Tuning a nanobody against a HalOD1 output domain-containing protein

The target is a HalOD1 output domain-containing protein from Natrinema: MSKRVGPIEFDVETNTYRIRYDPQTISPSVAVISALEEITASDATDLPPLYGAIDPQGLDRLVRTTRYDAGARDIRISFQYQQWSISVFSAGRIEIQATDRPE

The starting binder is this nanobody, numbered sequentially along its chain: QVQLVESGGGSVQAGGSLRLSCAASGSISSIILLGWFRQAPGKEREGVAALDPRSGTAYYADSVKGRFTVSLDNAKNTVYLQMNSLKPEDTALYYCAAGTLTREGGTLILSWAYWGQGTQVTVSA

This is the structural model for those sequences.
């Protein structure tokens, strides 16, 4: 499971984690789970299943198709996972926005 | 339960330096981010810097990159903000905050759940 995603960066201004991965080597759905494992210091089996939030096969297919389409724009696929807003970009970028309302 | 206590604020002329400290205590194992925020009068609170205590990786707002450095002393559970080349626009109440991950009824919640009281930094021209 632990294919390496790129370095996790955190944008303190927008409370957003930003991760790059290579769509040629791992699928977007695997990359999302790998990023969440690293952010939360959790095993994948301890995380709620991604399937409850988005069809992983559908996500992976959309990213793959768009990536090979010459002249295609960088397509953003967004969904809610638990309390996080997750965006997957067809160019191999993931953004995970943590809940950030200070009390 | 996490307690955060800031110190090190004060008044300084532009171009000066200050070092803020934030001592963390309590249930600190749940902390996945330590952050510094600031709020000037009449403005929204803004993120300044953050540090992942597991990796030591630091993150900065664009307005402070190259001037501010965040660091952690694990032995003392204290995060520091070294502020160099201070400008009048850095004047604000500075807060230390802890980003924690909790689980409520099967839902994962990551939030800036704990805040210090704030320490004032004033930079005069």
């Amino acid at each position: 499971m632990s294919k390496r995603v790129g370095p996790i960066e955190f944008d303190v201004e927008t409370n957003t984690y930003r991760i790059r991965y290579d769509p040629q080597t791992i699928s977007p759905s695997v990359a999302v789970i790998s990023a969440l494992e690293e952010i939360t210091a959790s095993d994948a089996t301890d995380l709620p299943p991604l399937y409850g939030a988005i069809d992983p096969q559908g996500l992976d297919r959309l990213v793959r198709t768009t990536r090979y389409d010459a002249g295609a724009r960088d397509i953003r696929i967004s969904f809610q996972y638990q309390q996080w807003s997750i965006s997957v970009f067809s160019a191999g970028r993931i953004e995970i926005q943590a809940t950030d309302r200070p009390e | 339960q996490v307690q955060l206590v800031e110190s090190g604020g004060g008044s300084v002329q532009a171009g000066g330096s200050l070092r803020l400290s934030c001592a963390a205590s309590g249930s600190i194992s749940s902390i996945i981010l330590l952050g510094w925020f600031r709020q000037a009068p009449g403005k929204e609170r803004e993120g300044v810097a953050a540090l992942d205590p597991r990796s030591g990786t630091a993150y900065y707002a664009d307005s402070v990159k190259g001037r501010f450095t965040v660091s952690l002393d694990n032995a003392k559970n204290t995060v520091y903000l070294q502020m160099n080349s201070l400008k009048p626009e850095d004047t604000a109440l500075y807060y230390c905050a802890a980003g924690t991950l909790t689980r409520e009824g099967g839902t994962l919640i990551l939030s800036w759940a704990y805040w210090g009281q704030g320490t004032q930094v004033t930079v005069s021209a």

Every structure and every effect on binding described here is a computational prediction, not a measurement.

What happens when the starting design takes the mutations I32Y/Y59L? It becomes a far poorer predicted binder and is not carried forward. Beforehand, the binder's Ile32 in CDR1 only grazes target Tyr17 and Ile39, while its Tyr59 in CDR2 hydrogen-bonds to the backbone of target Ile8 and rests against Glu9 and Phe10. Leucine has neither a ring nor a hydroxyl, and tyrosine adds bulk at position 32, so either change could be costly. The variant cannot be placed reliably on the target, which leaves its contacts unknown.

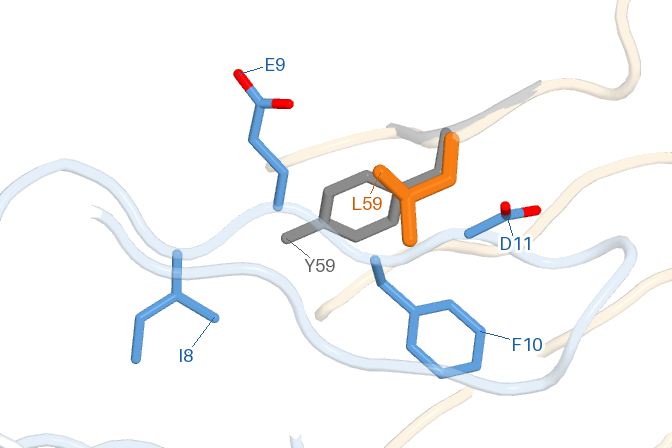
Y59L is laid onto the earlier design's pose near target Ile8, Glu9 and Phe10, with the old side chain gray, the new one orange and target residues blue. Each close-up shows one of several predicted models, with close polar atoms joined by dashes; the text counts only contacts that most of the models share.

How does the starting design respond to I109K in CDR3? The result is a better predicted binder, which becomes the current lead. The binder's Ile109 hardly reaches target Gln83, whereas Lys109 lies against it and forms a salt bridge with target Asp100. Binder Trp112 also gains contact with target Pro102. A long, positively charged side chain probably suits this spot because it can run past Gln83 to the target's polar C-terminal stretch.

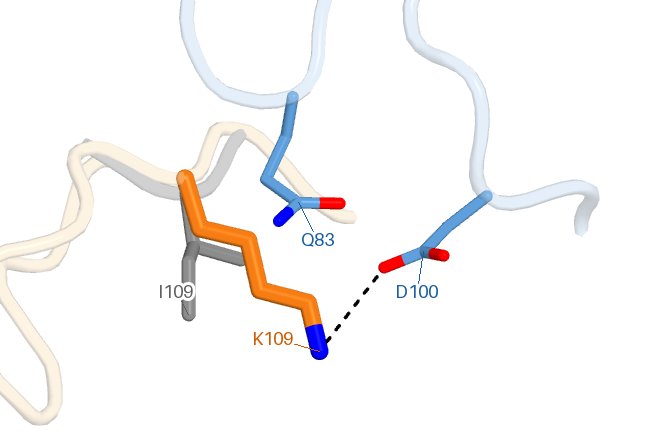
I109K is shown with target Gln83 and Asp100.

What does T57S/E104P do to the current lead? The pair gives a better predicted binder, and both mutations are kept. Neither binder position, 57 in CDR2 or 104 in CDR3, holds a steady contact with the target before or after. Elsewhere, binder Leu108 gains a backbone-to-backbone hydrogen bond with target Gln83, and the bond from binder Tyr59 to the backbone of target Ile8, seen in the starting design, reappears. Proline may stiffen CDR3 in a useful shape, but the trial cannot credit either mutation alone.

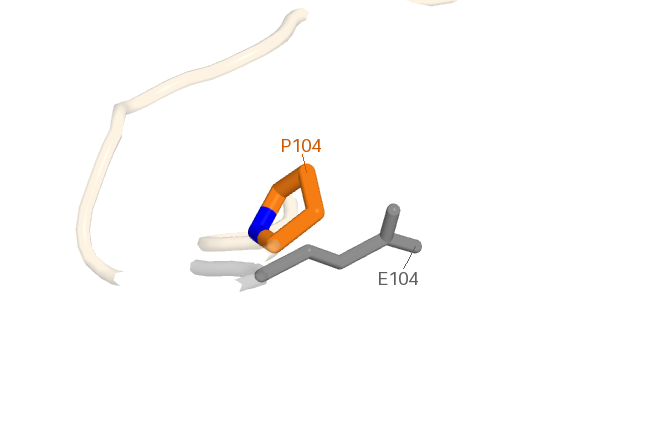
E104P is shown with no target residue close enough to draw.

And if the mutation is R54S, in CDR2? This variant is a far poorer predicted binder than the current lead. The binder's Arg54 hydrogen-bonds to the backbone of target Glu38 and Ile39, both in a helix, while Ser54 makes no lasting contact. Binder Leu101 and Leu108 also come away from target Trp84, and binder Lys109 from target Asp100. Arginine's reach and hydrogen-bond donors suit exposed backbone carbonyls, and serine is probably too short to provide the same anchor.

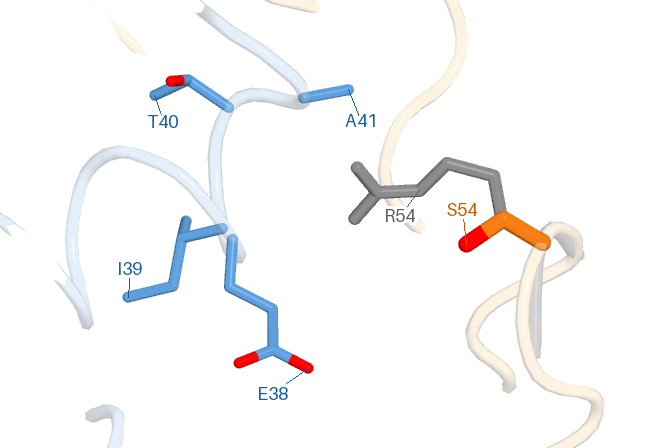
R54S is shown beside target Glu38, Ile39, Thr40 and Ala41.

How does L110K in CDR3 compare with the current lead? It is a poorer predicted binder. The binder's Leu110 sits against target Tyr17 and Trp84, two aromatic residues on strands. Lys110 keeps Trp84, touches target Ala98 and hydrogen-bonds to target Asn15 and, through a backbone bond, Gln83, but it loses Tyr17. Binder Leu108 gains target Thr40 while giving up its packing with Gln82 and its bond to Gln83, and binder Leu101 leaves Trp84. The new polar contacts apparently do not repay the disturbed packing.

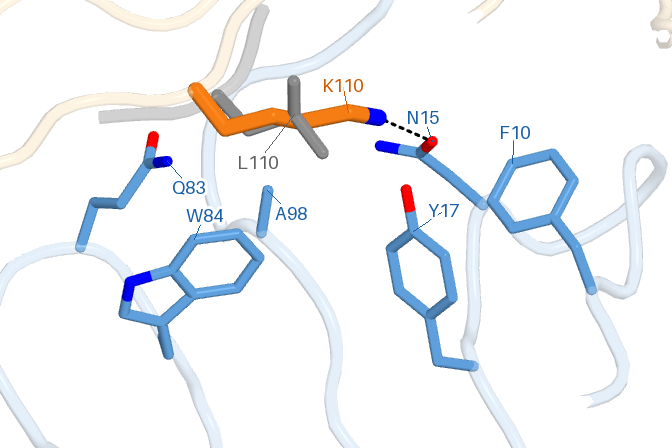
L110K is shown among target Asn15, Tyr17, Gln83, Trp84 and Ala98.

What comes of L108N, two residues back along the loop? A poorer predicted binder results, so the current lead stands. The binder's Leu108 nestles against target Gln82 and Trp84 and makes backbone hydrogen bonds with Gln82 and Gln83. Asn108 only brushes Gln82 and Trp84. Binder Tyr59 and Lys109 also lose their contacts with target Ile8 and Asp100, respectively, although binder Leu110 gains target Ala98. Leucine's nonpolar fit may be what holds this stretch of backbone in position to bond.

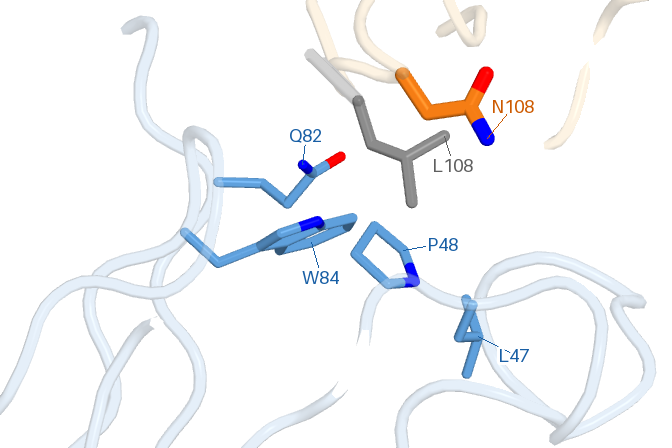
L108N is shown with target Leu47, Pro48, Gln82 and Trp84.

What is the effect of G99L, near the start of CDR3? The design is a better predicted binder and takes over as the current lead. The binder's Gly99 has no stable target contact, whereas Leu99 reaches target Tyr17. Binder Leu108 also picks up target Pro48, though binder Phe37 loses target Pro102 and binder Ala50 loses target Phe10 and Val12. Leucine likely fills empty space beside the tyrosine ring, and that seems to outweigh the losses.

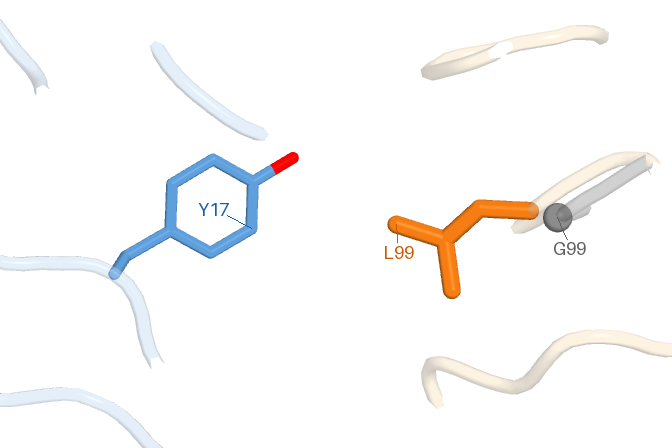
G99L is shown next to target Tyr17.

Where does R54N/Y59G leave the design? It is a poorer predicted binder than the current lead. In the binder, Asn54 loses arginine's hydrogen bonds to the backbone of target Glu38 and Ile39. Gly59 gives up target Ile8 and Glu9 and only skims Phe10. Binder Ala50 regains target Phe10 and Val12, while binder Leu110 loses target Tyr17. Both mutations shorten CDR2 side chains that reach the target backbone, so both may contribute.

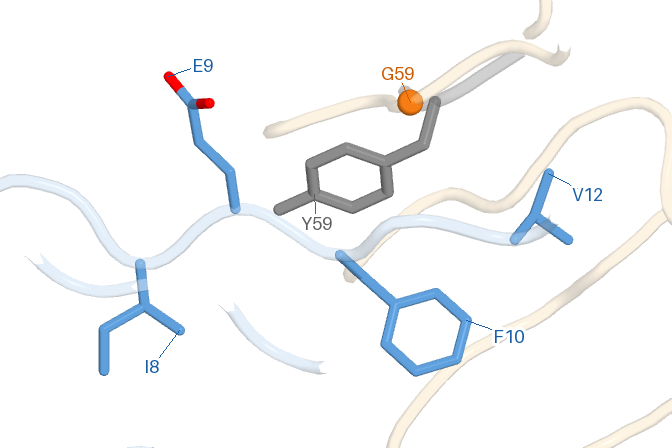
Y59G is shown with target Ile8, Glu9, Phe10 and Val12.

What about L101H in CDR3? Histidine here makes a poorer predicted binder. The binder's Leu101 lies against target Thr40 and Trp84, but His101 makes only glancing contact with target Thr40 and Ser42. Further along the loop, binder Thr107 loses a hydrogen bond to target Gln83, and binder Leu108 loses both its bond and its packing with target Gln82. A flat, polar ring seems less suited than leucine to the surface beside the tryptophan.

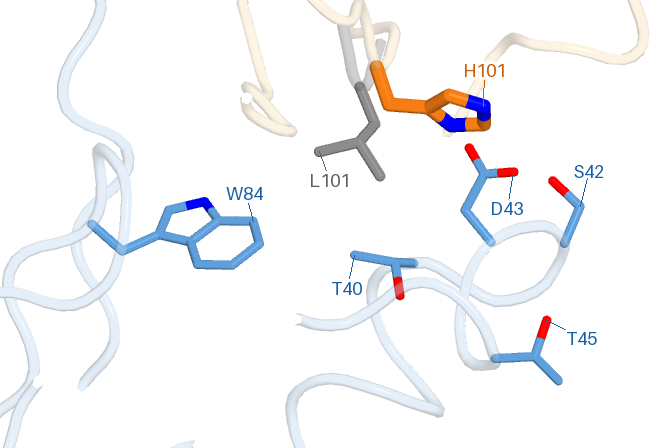
L101H is shown near target Thr40, Ser42 and Trp84.

How does the current lead fare with L110P? The mutation yields a poorer predicted binder. The binder's Leu110 now touches target Tyr17, Trp84 and Ala98, and Pro110 keeps only Trp84 and Ala98. Binder Thr107 loses its bond to target Gln83, and binder Leu108 parts from Trp84. Proline's compact ring probably cannot reach Tyr17, and its constrained backbone may also shift the loop.

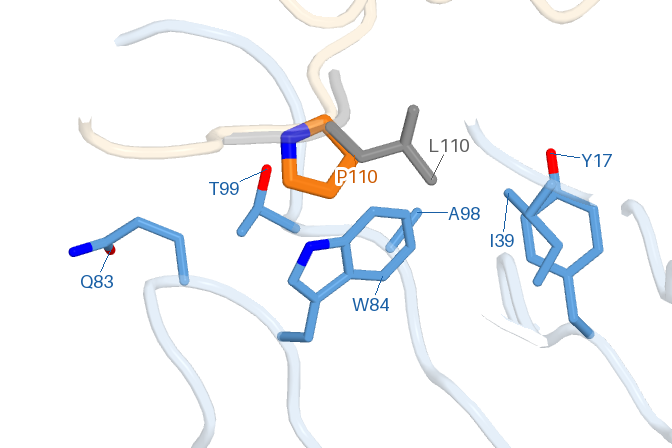
L110P is shown with target Tyr17, Trp84 and Ala98.

What does K109R bring? The variant is about as good a predicted binder as the current lead, which keeps its lysine. The binder's Lys109 lies along target Gln83, and its salt bridge is now with target Glu103. Arg109 retains Gln83 and trades that bridge for contact with target Thr99 and a hydrogen bond to the backbone of target Arg101. Binder Ala50 also gains target Phe10. This suggests that a long, basic side chain matters more than any particular salt bridge.

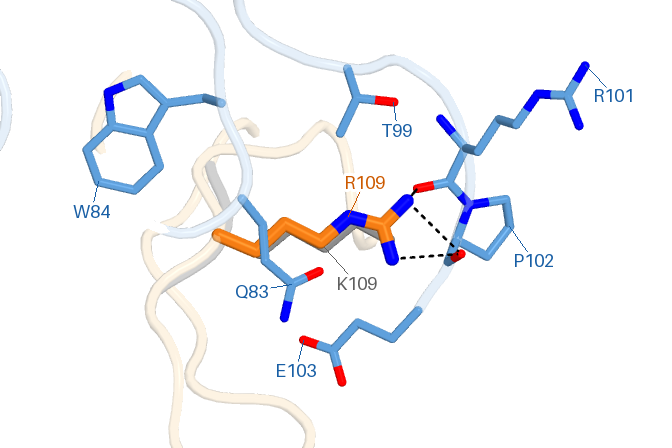
K109R is shown with target Gln83, Thr99, Arg101 and Glu103.

What follows from L108I, an exchange of isomers? The design becomes a poorer predicted binder. Like leucine, the binder's Ile108 touches target Pro48, Gln82 and Trp84 and keeps the backbone hydrogen bond to Gln82, but the backbone pairing with target Gln83 is gone. Binder Thr107 also loses Gln83, and binder Leu110 loses target Tyr17. Isoleucine branches closer to the backbone and may nudge the loop out of line, so shape appears to count as well as hydrophobicity.

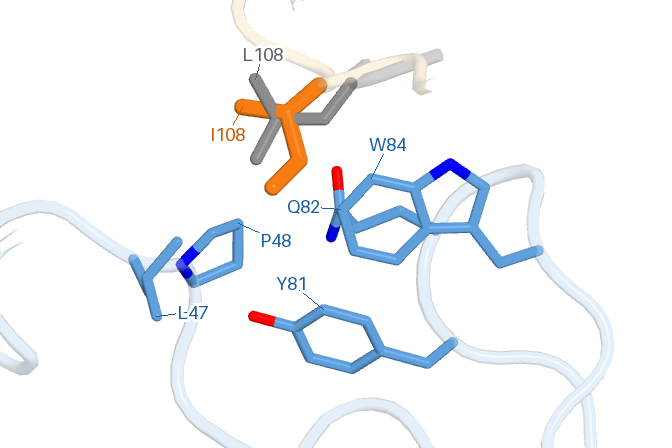
L108I is shown beside target Pro48, Gln82 and Trp84.

How does I32A/L110I turn out? Against the current lead, it is a poorer predicted binder. The binder's Ile32 only grazes target Tyr17, Ile39 and Thr40, and Ala32 grazes Tyr17 alone. Binder Ile110 keeps target Trp84 but lacks leucine's contacts with Tyr17 and Ala98. Binder Leu101 also leaves Trp84, and binder Thr107 and Leu108 lose their bonds to target Gln83. The contacts point toward position 110, although the two mutations are not separated here.

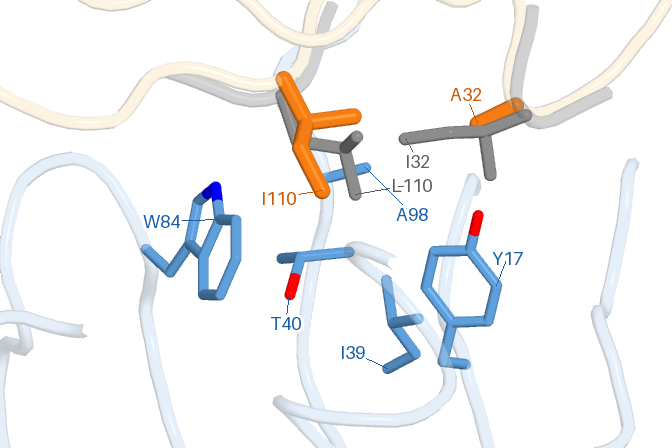
L110I and I32A are shown with target Tyr17, Ile39, Thr40, Trp84 and Ala98.

What if the mutations are L33T/L110F? Together they make a far poorer predicted binder. The binder's Leu33 in CDR1 rests on target Phe10 and Tyr17, and Thr33 replaces that packing with a hydrogen bond to Tyr17. Binder Phe110 keeps target Trp84 but meets Ile39 and Thr40 in place of Tyr17 and Ala98. Binder Ala50 and Trp115 gain target Phe10 and Pro102, respectively, while binder Thr107 loses target Gln83. Stripping nonpolar contact from Tyr17 at both positions is a plausible cause, but neither mutation can be singled out.

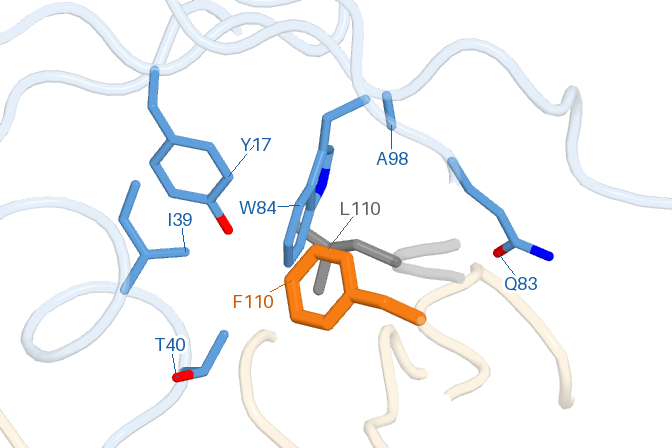
L110F is shown among target Tyr17, Ile39, Thr40, Trp84 and Ala98.

How does L99I measure against the current lead? Isoleucine gives a poorer predicted binder. The binder's Leu99 contacts target Tyr17, whereas Ile99 contacts target Phe10, with no other change in contacts. Since neither glycine nor isoleucine settles against Tyr17, leucine's advantage probably lies in reaching that ring.

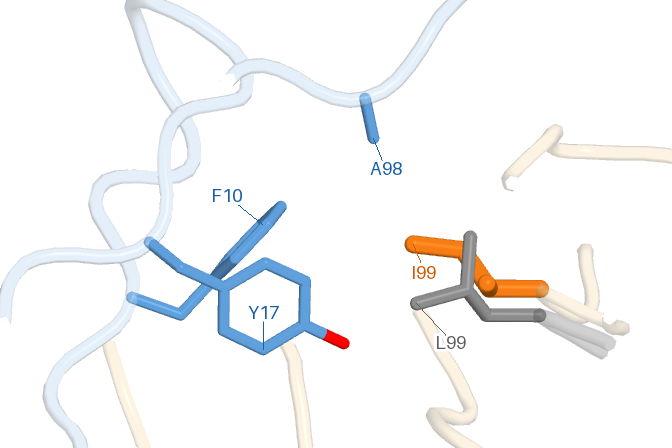
L99I is shown with target Phe10, Tyr17 and Ala98.

What does L110G do? It produces a poorer predicted binder than the current lead. Where the binder's Leu110 spans target Tyr17, Trp84 and Ala98, Gly110 scarcely meets Trp84. Binder Leu101 loses Trp84 too, and binder Thr107 and Leu108 lose their bonds to target Gln83, though binder Ala50 gains target Phe10. The leucine side chain seems both to cover the aromatic patch and to support its neighbors in the loop.

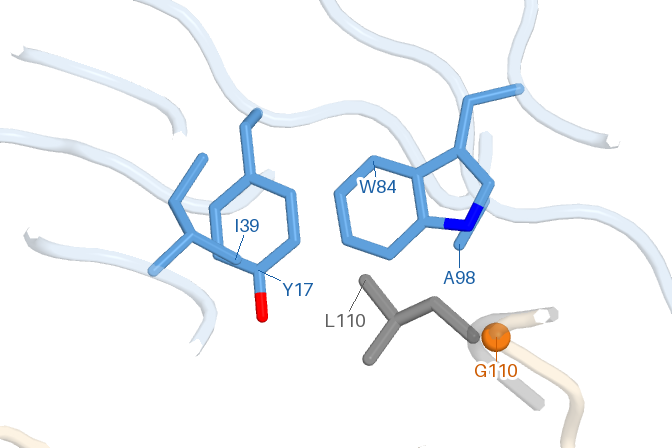
L110G is shown with target Tyr17, Ile39, Trp84 and Ala98.

What happens with W112Q in CDR3? This design is a far poorer predicted binder, and the current lead stays. The binder's Trp112 leans on target Phe10 and hydrogen-bonds to target Asn15, while Gln112 only brushes target Asp100. The nanobody shifts position: its Tyr59, Leu99 and Leu101 lose target Ile8, Tyr17 and Trp84, respectively, and its Ile32, Ala50 and Leu99 meet target Trp84, Phe10 and Ala98. Glutamine can donate a hydrogen bond but lacks the broad ring that probably helps set the binding orientation.

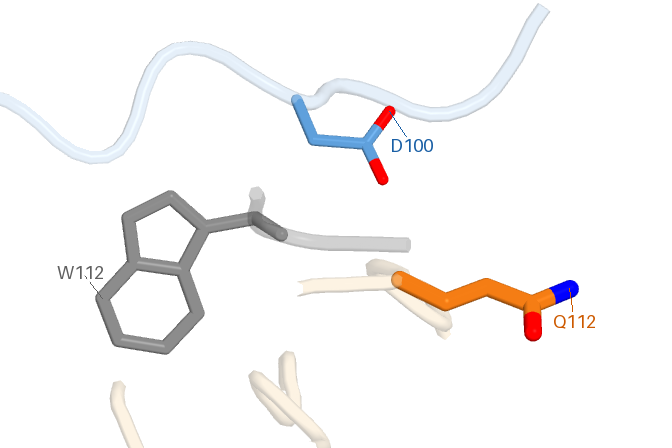
W112Q is shown near target Asp100, with the old binder laid onto the new pose.

The best design overall carries T57S/G99L/E104P/I109K. It is a far better predicted binder than the start, and its interface is modelled with moderate confidence. Its sequence is: QVQLVESGGGSVQAGGSLRLSCAASGSISSIILLGWFRQAPGKEREGVAALDPRSGSAYYADSVKGRFTVSLDNAKNTVYLQMNSLKPEDTALYYCAALTLTRPGGTLKLSWAYWGQGTQVTVSA

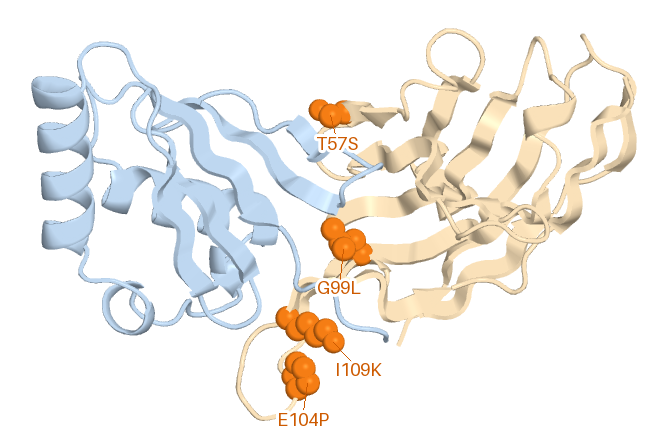
The whole final complex is shown with the target pale blue, the binder pale orange and the side chains that differ from the start as orange spheres.

For this target, the predictions favor a nonpolar CDR3 surface fitted closely around target Tyr17 and Trp84. Binder Leu99 and Leu110, joined by Leu33 from CDR1, cover Tyr17, while binder Leu101, Leu108 and Leu110 surround Trp84. Hydrogen bonds from binder Thr107 and the Leu108 backbone tie the loop to target Gln82 and Gln83. Nearby, lysine or arginine is favored at binder position 109, facing the target's C-terminal stretch. Binder Ser57 and Pro104 are favored as a pair, without steady contacts of their own.

Around that core, the predictions favor keeping large side chains that donate hydrogen bonds: binder Arg54 for the backbone of target Glu38 and Ile39, binder Tyr59 for the backbone of target Ile8, and binder Trp112 for target Asn15, with both aromatic rings against target Phe10. They argue against shortening these anchors, placing polar side chains at binder positions 101, 108 or 110, or putting glycine or proline at 110. At positions 99 and 108, even isoleucine is predicted to serve less well than leucine.